Researcher: The binder covers an exposed strand, and the strands and loops around it, on a Peptidase A2 domain-containing protein from Pseudohongiella nitratireducens.

The target sequence is: MLSKSQAETPAQASLDIIHSGDIPLTQTGAGSYTVNAVIGGIDAEFLLDTGASMVTVNTQFFEQLRDSTDVTRVKRVGARLASGKVEILDVYRVSSFLLNGACELGPLEIAVLPRGGRNLLGMNALQQAAPLNMSFTPPKMNLAGCMHRLEASL

The starting binder, a 64-residue minibinder, is: NDDYYLYLETYPVHEDDPDNARVPIPLPPDENGQPIRNIYHFRRVGDEWHPYRTIRVPVDPGDQ

Predicted starting complex, target first:
């Protein structure tokens, strides 16, 4: 029995990979994972963080965003941190959130930390692009909800 | 400390007036199995919210 060479052709494998919604992740020196994202034309590194309920940005990022586009606070939330500390954060709605130049999400709510720190890719964004699968060798995530947006932008 | 930013759970805020807010947060049930929560009280000073009181209260089973 001869197997069909079409199933093993590089072109078929490449098309599956291109349309799979795979997003390469960068592993930090501490072992966490990051991905680049753009909001309102402002790009930054975001920490993949399933322990955060929502996308969260630091003050420096938010000041750049506010300078480049109109933003309106849509609500406030109470945020409980790992320390047990509780803070009130302002929440803004953004119309688009572009992951890795390829996966456009939105509209999304983002919370603003009143200090420095990492920008967090939290669960509200990940759930919008669900289902989510991760692998570590190589580090990547698959966001099946983004496949239609990748195809549209190509 | 960056560790505090990595875990972040969000909860509704009840804004009683422009300068006063409450954040109810569920806790594990007490030793008798009673559902309980902390209510964190905040007062606004300028652009900042300052915690000033936390009370622990029971939760009616239907008010989850």
């Amino acid at each position: 029995m001869l197997s069909k060479s079409q199933a093993e052709t590089p072109a078929q494998a490449s098309l599956d990979i291109i349309h799979s919604g795979d997003i390469p992740l960068t592993q930090t020196g501490a072992g966490s994972y990051t991905v680049n994202a753009v909001i309102g034309g402002i790009d930054a590194e975001f920490l993949l963080d399933t322990g955060a309920s929502m996308v969260t940005v630091n003050t420096q990022f938010f000041e750049q965003l506010r300078d480049s586009t109109d933003v309106t606070r849509v609500k406030r939330v109470g945020a409980r941190l790992a320390s047990g500390k509780v803070e009130i954060l302002d929440v803004y709605r953004v119309s688009s959130f572009l992951l890795n130049g390829a996966c456009e999400l939105g509209p999304l709510e983002i919370a603003v930390l009143p200090r420095g720190g990492r920008n967090l890719l939290g669960m509200n964004a990940l759930q919008q692009a669900a289902p989510l699968n991760m692998s570590f060798t190589p580090p990547k995530m698959n966001l099946a909800g983004c496949m239609h947006r990748l195809e549209a932008s190509l | 400390n960056d560790d505090y930013y990595l875990y972040l759970e969000t909860y509704p805020v009840h804004e009683d007036d422009p300068d006063n807010a409450r954040v109810p947060i569920p806790l594990p049930p007490d030793e008798n199995g009673q559902p309980i929560r902390n209510i964190y009280h905040f007062r606004r000073v300028g652009d900042e919210w300052h915690p000033y009181r936390t009370i622990r209260v029971p939760v009616d089973p239907g008010d989850q």

How do they meet?

Modeller: Every structure and binding effect here is computed, with nothing measured in an assay. The binder's first strand pairs with the target's backbone at G78 and R80, and the loop before it runs past target G51 and S53. Binder V23, I25, Y40, F42 and W49 cover the patch around target V86 and I88.

Researcher: Take binder substitutions Y4S, Y5K, L6Y and E9F. The loop residues Y4, Y5 and L6 touch target S83, L113/R115 and L47 respectively, while E9 forms a salt bridge with target R80. Is this bad news for predicted binding?

Modeller: No, it's neutral, so the starting binder remains the working design. K5 loses target R115, Y6 adds R118, and F9 keeps the backbone bond to R80 without the salt bridge. That bridge may be dispensable, though gains and losses could be cancelling.

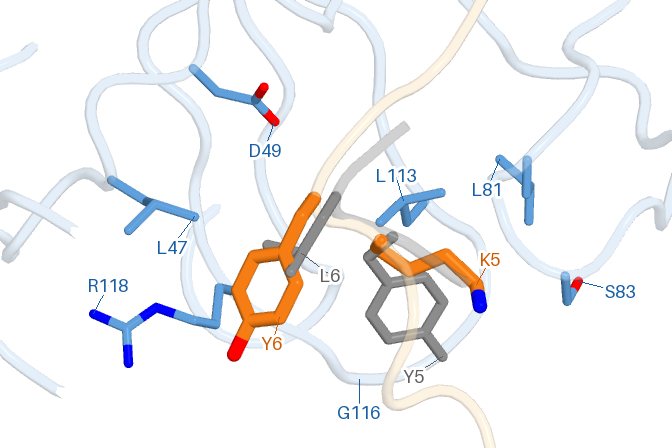
Y5K and L6Y near target L47, L113 and R118, with old side chains gray, new ones orange and target residues blue. Each close-up shows one of several predicted models, with close polar atoms joined by dashes; a bond that most other predictions lack is treated as absent in the text.

Researcher: Suppose we swap in E9Q and Y40W, replacing that same glutamate and a strand tyrosine resting on target V86. Does the modelled hold change?

Modeller: Yes, it holds better, and this becomes the working design. Q9 keeps the backbone bond to target R80 and gives up the salt bridge, while W40 spans K85 and V86. The larger ring plausibly buries more surface, but neither substitution is isolated.

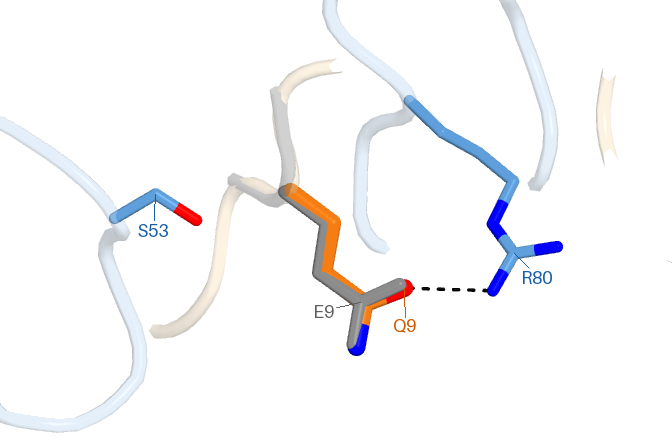
E9Q beside target S53 and R80.

Researcher: Now D3E, Y4N, Y7G and L8M, in the leading loop. D3 grazes target G117 and R118, Y4 touches R118, and Y7 touches G51 and A82. L8 contacts A52, A79 and L81 and bonds to G51 and S53. Say whether this raises predicted binding.

Modeller: It does, and all four enter the working design. E3 and N4 make little contact, but G7's backbone bonds to target D49, and M8 reaches T56, A79 and L89 while still bonding to S53. Binder Y5 gains target E87 and L113. Glycine's freedom and methionine's flexible, nonpolar chain may together let the loop settle differently.

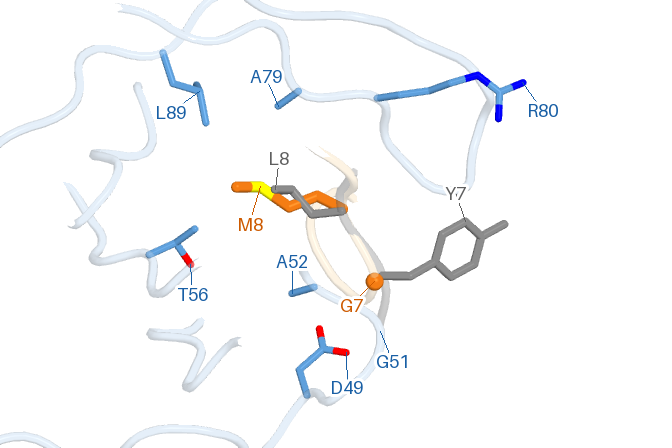
L8M and Y7G among target D49, T56, A79 and L89.

Researcher: Consider L6Y, Q9L, Y11W and A21L. L6 touches target L47 and D49, Q9 pairs with R80, Y11 pairs with G78 and leans against R80, and A21 grazes I88. My claim is that this variant is predicted to beat the working design. Do you agree?

Modeller: I disagree; it is predicted to bind far worse. The strand pairing survives and L21 reaches target I88, but W11 loses R80, binder Y5 loses target E87, and binder V13 loses I88. Added bulk may unsettle the fit.

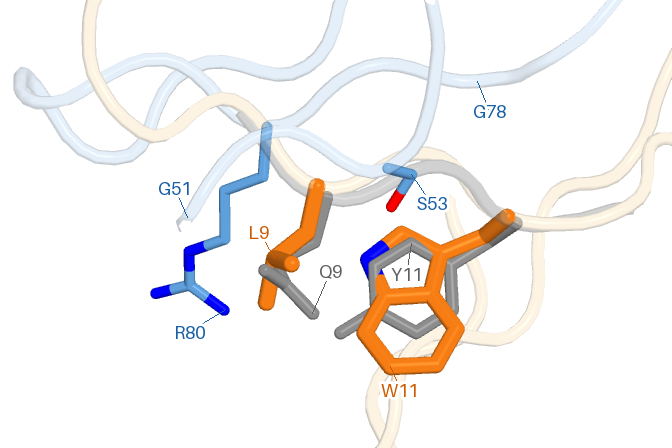
Q9L and Y11W beside target G78 and R80.

Researcher: Would you keep or drop Q9E with Y11G, on the same strand positions facing target R80 and G78?

Modeller: Drop it; predicted binding suffers. Both backbone bonds remain, but E9 doesn't recover its salt bridge, and G11 has no ring to lay against target R80. Glycine also tends to weaken strands, which may contribute.

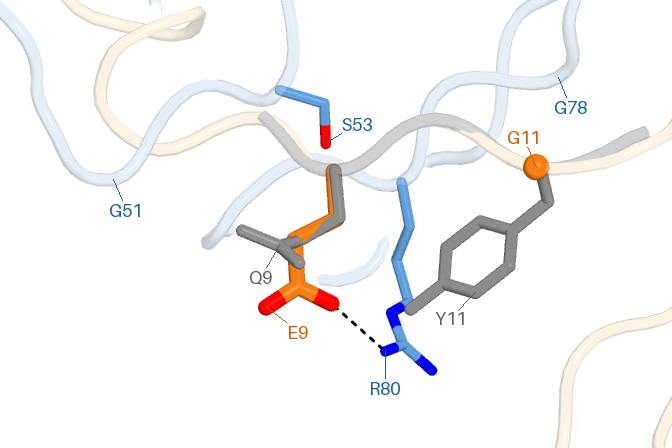
Q9E and Y11G beside target G78 and R80.

Researcher: Y11I replaces that ring too, and F42Y alters a strand residue covering target V86, E87 and I88. Is the pair a predicted improvement?

Modeller: No, a large step backward. I11 trades target R80 for G78 and V86. Y42 bonds to the backbone of target V86 but now rests only against I88. Isoleucine suits strands, so lost aromatic packing seems a likelier cause than a weakened strand.

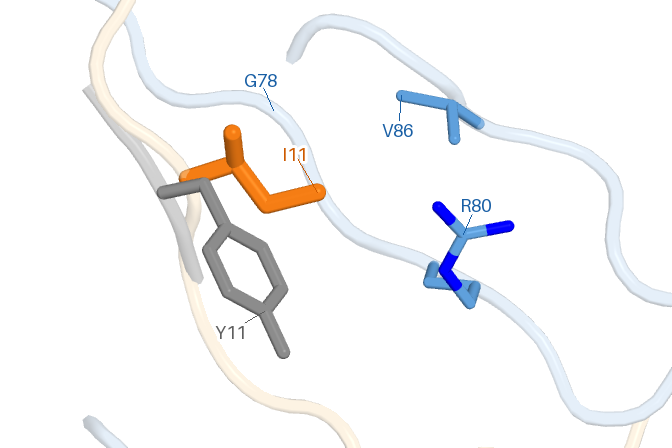
Y11I near target G78, R80 and V86.

Researcher: Next come T10L, A21I, V23L and W40Y, all in strands. T10 touches target S53, M54 and V77, with a backbone bond to S53. A21 grazes I88, V23 touches G78, V86 and I88, and W40 covers K85 and V86. Does predicted binding suffer?

Modeller: No, it's about level, and the working design stays. L10 trades target S53 for A79, I21 reaches I88, L23 keeps only G78, and Y40 trades K85 for a hydrogen bond to R80. These exchanges may balance. Binder Y5 loses target E87 here too, so that contact seems not to be essential.

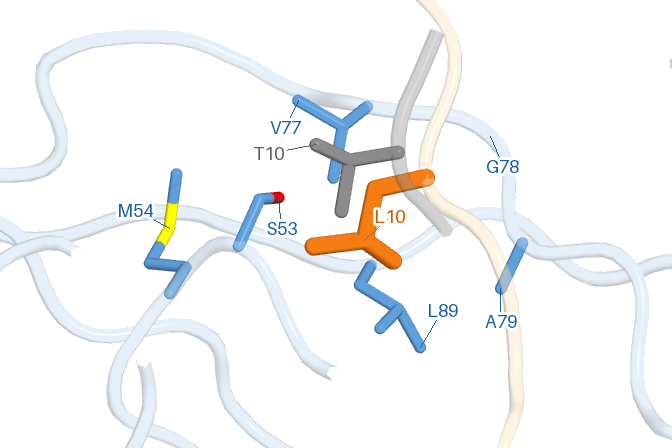
T10L among target M54, V77 and A79.

Researcher: G7V and T10M replace the residues whose backbones bond to target D49 and S53. Does the modelled binder hold on any differently?

Modeller: Yes, it loses much of its hold. No reliable bound arrangement emerges, so there are no contacts to explain it. One possibility is that branched valine cannot follow the loop's path through glycine.

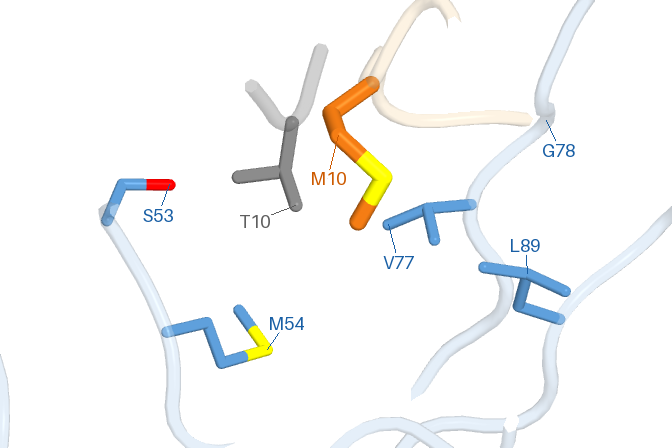
T10M near target S53, M54 and V77.

Researcher: N4 only brushes target L81 and A82, while W40 covers K85 and V86. Say whether N4Y with W40V raises predicted binding.

Modeller: It doesn't; it lowers it. Y4 settles against target L81, but V40 retains only V86. The small side chain may leave too much of that patch uncovered.

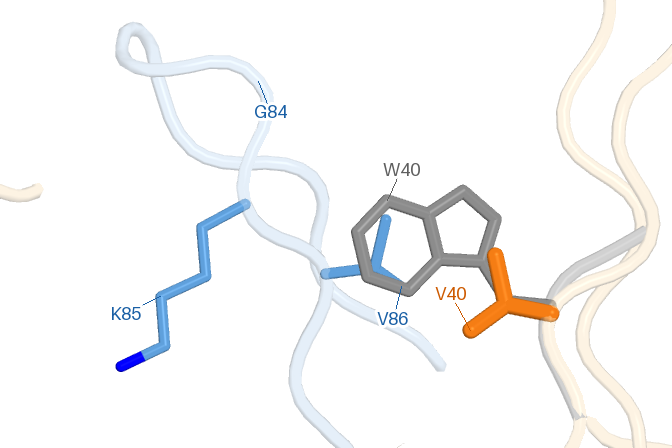
W40V beside target K85 and V86.

Researcher: Take Q9R, E15M, V23A and F42W. Q9 pairs with target R80, E15 on the second strand forms a salt bridge with R76, and V23 and F42 share V86 and I88. I claim better predicted binding. Agree or disagree?

Modeller: Disagree; the prediction is far worse, with no trustworthy placement on the target. I can only infer why: R9 would put positive charge near target R80, M15 cannot form the salt bridge, and the other two reshape the nonpolar face.

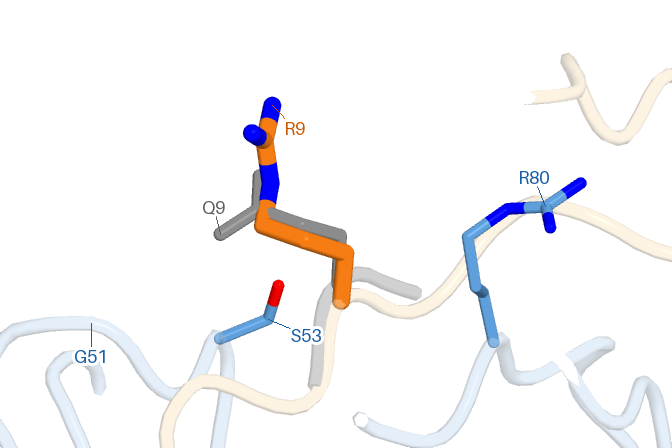
Q9R near target G51, S53 and R80.

Researcher: In the loop, L6 touches target L47 and D49, and M8 reaches T56, A79 and L89. Would you keep L6V with M8F?

Modeller: I'd drop it, since modelled binding falls. F8 adds target A52, L81 and L120, but V6 loses L47 and scarcely reaches D49. The shorter valine may cost more than the ring earns, or the rigid ring may fit poorly despite its reach.

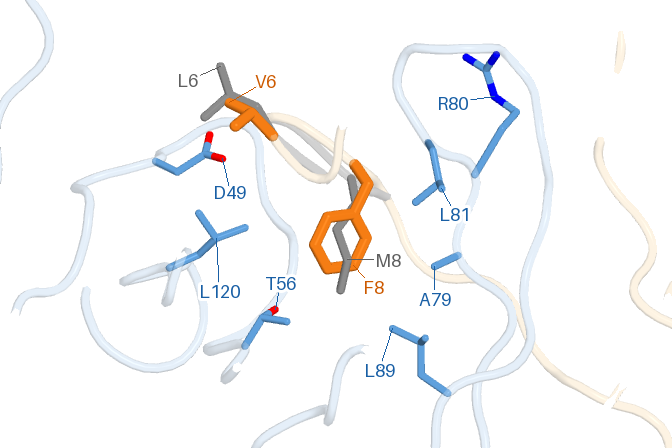
M8F and L6V near target D49, T56, A79, L81 and L120.

Researcher: M8K replaces that same methionine, and Y11V the ring against target R80. Are they predicted to improve on the working design?

Modeller: No, they are a long step back. K8 turns toward target D49 and forms a salt bridge, abandoning T56, A79 and L89. V11 loses R80, and binder L6 loses target L47. The new charge pair apparently cannot repay the lost packing.

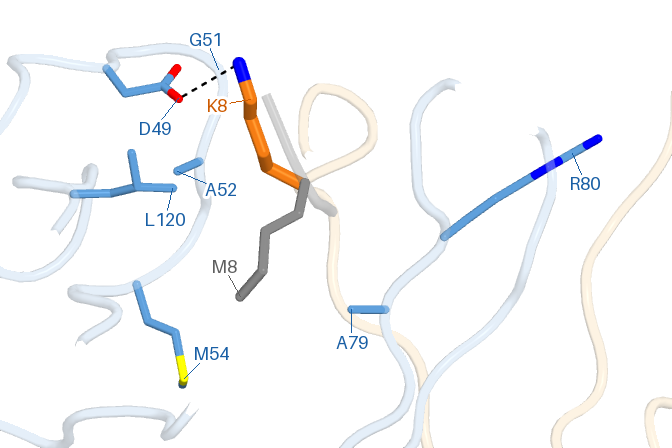
M8K near target D49, A52 and A79.

Researcher: N4L changes the residue brushing target L81 and A82, and Q9N shortens the one paired with R80. Is that bad news in the predictions?

Modeller: Yes, binding suffers badly. L4 finds no lasting partner, N9 keeps its backbone bond, and binder Y5 loses target E87 and L113. These contacts don't clearly explain so large a fall, though asparagine is generally a poorer strand former than glutamine.

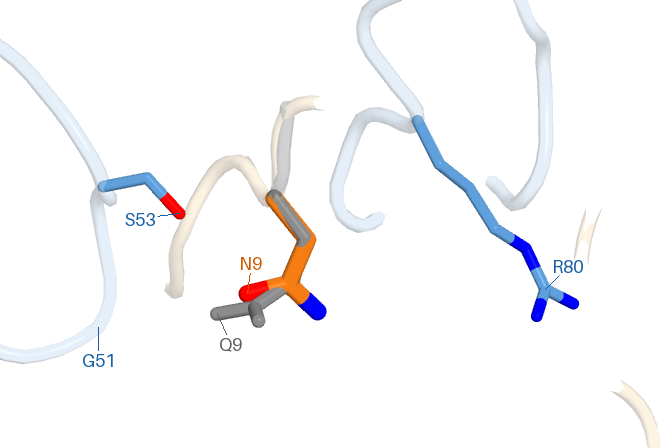
Q9N beside target S53 and R80.

Researcher: T10 sits against target S53, M54 and V77, and strand residue I25 against R80 and V86. With T10V and I25V, does the predicted hold differ?

Modeller: Not really, so the working design stands. V10 reproduces threonine's contacts, including the backbone bond, while V25 only skims its partners. Valine has nearly threonine's shape, which suggests the hydroxyl matters little.

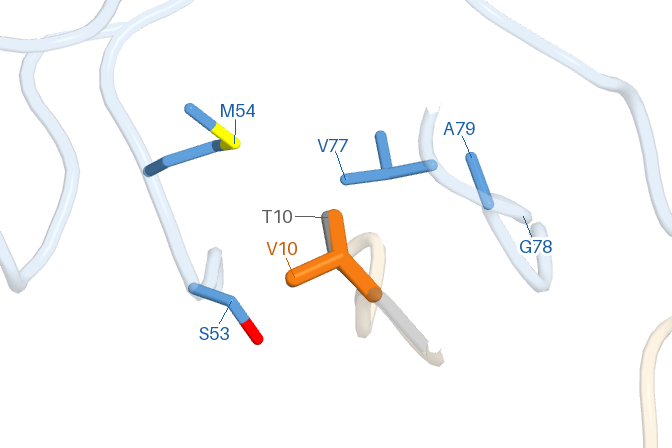
T10V among target S53, M54 and V77.

Researcher: T10R changes that site again, with L6M replacing the leucine on target L47 and D49. Say whether predicted binding rises.

Modeller: It doesn't; it falls. M6 keeps the same partners. R10 still touches target S53, M54 and V77, but brings its positive charge close to K75, so repulsion is a plausible cause.

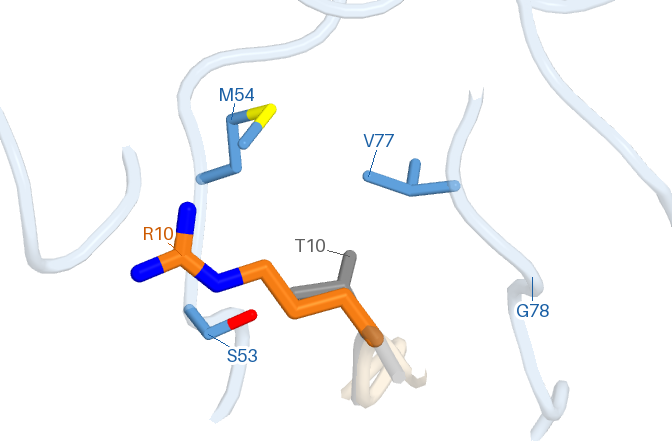
T10R among target S53, M54 and V77.

Researcher: Consider Y5D, G7P, T10P and Y11E. Y5 contacts target L81, E87, L113 and P114, and the other three make backbone bonds to D49, S53 and G78 respectively. My claim is a better predicted binder. Do you agree?

Modeller: No, it is predicted to be much weaker, and no dependable complex emerges. Proline restricts the backbone and lacks an amide hydrogen, so it could disrupt both loop and strand. Two aromatic rings disappear as well, leaving the cause unresolved.

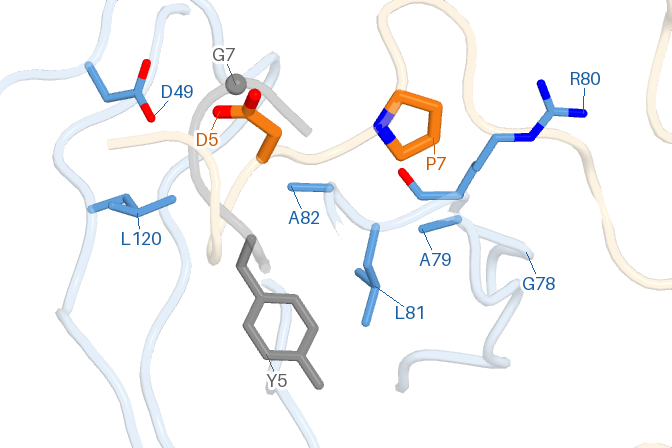
Y5D and G7P near target D49, R80 and L81.

Researcher: What about G7I and T10I, at the positions bonded to target D49 and S53? Keep or drop?

Modeller: Drop them; computed binding declines. I7 contacts target T56 and A79, where binder M8 sat, and M8 now pairs with target R80. I10 loses S53 and M54. The loop appears to slip along the target, perhaps because isoleucine competes for methionine's site.

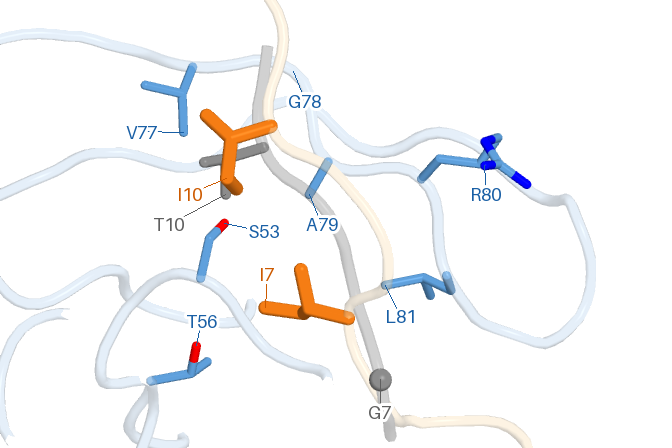
G7I and T10I near target S53, T56, V77 and A79.

Researcher: Take N4L, Y11K, E15V and W40Y. N4 brushes target L81 and A82, Y11 leans against R80, E15 bridges to R76, and W40 covers K85 and V86. Is this a predicted improvement?

Modeller: No, it is a major step backward. L4 makes only glancing contact, K11 loses target R80, V15 loses the salt bridge, and Y40 loses K85. These losses probably add up, and lysine near target R80 may add repulsion.

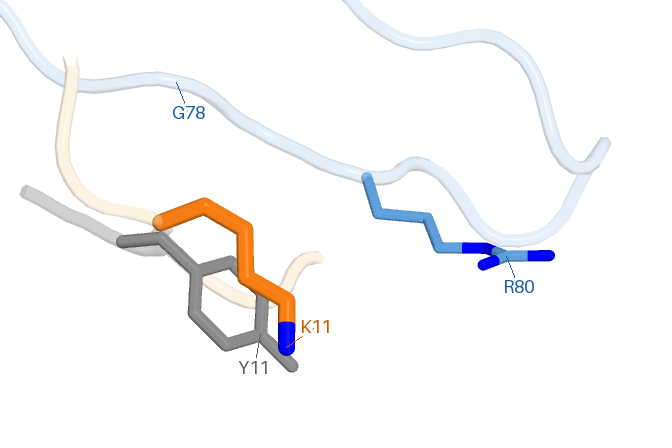
Y11K beside target G78 and R80.

Researcher: Which design comes out best overall?

Modeller: The one carrying D3E, Y4N, Y7G, L8M, E9Q and Y40W, which is predicted to bind far better than the starting binder.

Its sequence is: NDENYLGMQTYPVHEDDPDNARVPIPLPPDENGQPIRNIWHFRRVGDEWHPYRTIRVPVDPGDQ

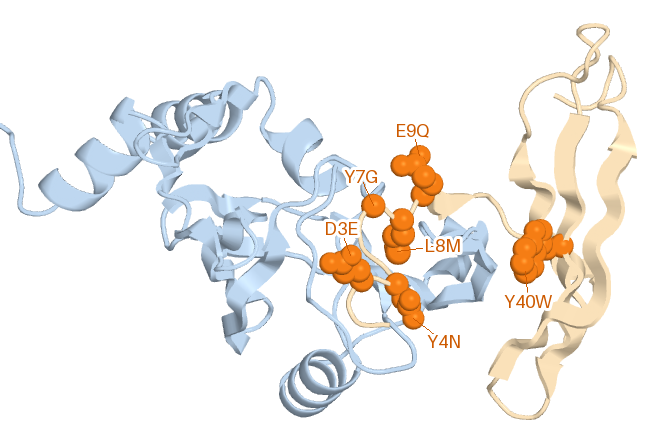
The final complex, with the target pale blue, the binder pale orange and side chains that differ from the start as orange spheres.

Researcher: What does this target want from a binder?

Modeller: Substitutions always came in groups, so each preference is an inference. The predictions favor a binder strand at positions 9 to 11 paired with target R80 and G78. That means glutamine at 9, a compact threonine or valine at 10 (leucine also seems tolerated), and tyrosine at 11, where every variant with a replacement fared worse.

In the binder's leading loop, they favor Y5, leucine at 6 against target L47, glycine at 7, and flexible, nonpolar methionine at 8 reaching target T56, A79 and L89. Binder V23, W40 and F42 provide nonpolar cover around target V86 and I88, while an acidic side chain at 15 meets target R76.

They disfavor positive charge at binder positions 8 to 11, branched residues at 7, prolines in this stretch, and a small side chain at 40. An extra contact or salt bridge is no guarantee of better predicted binding, especially when existing packing is lost.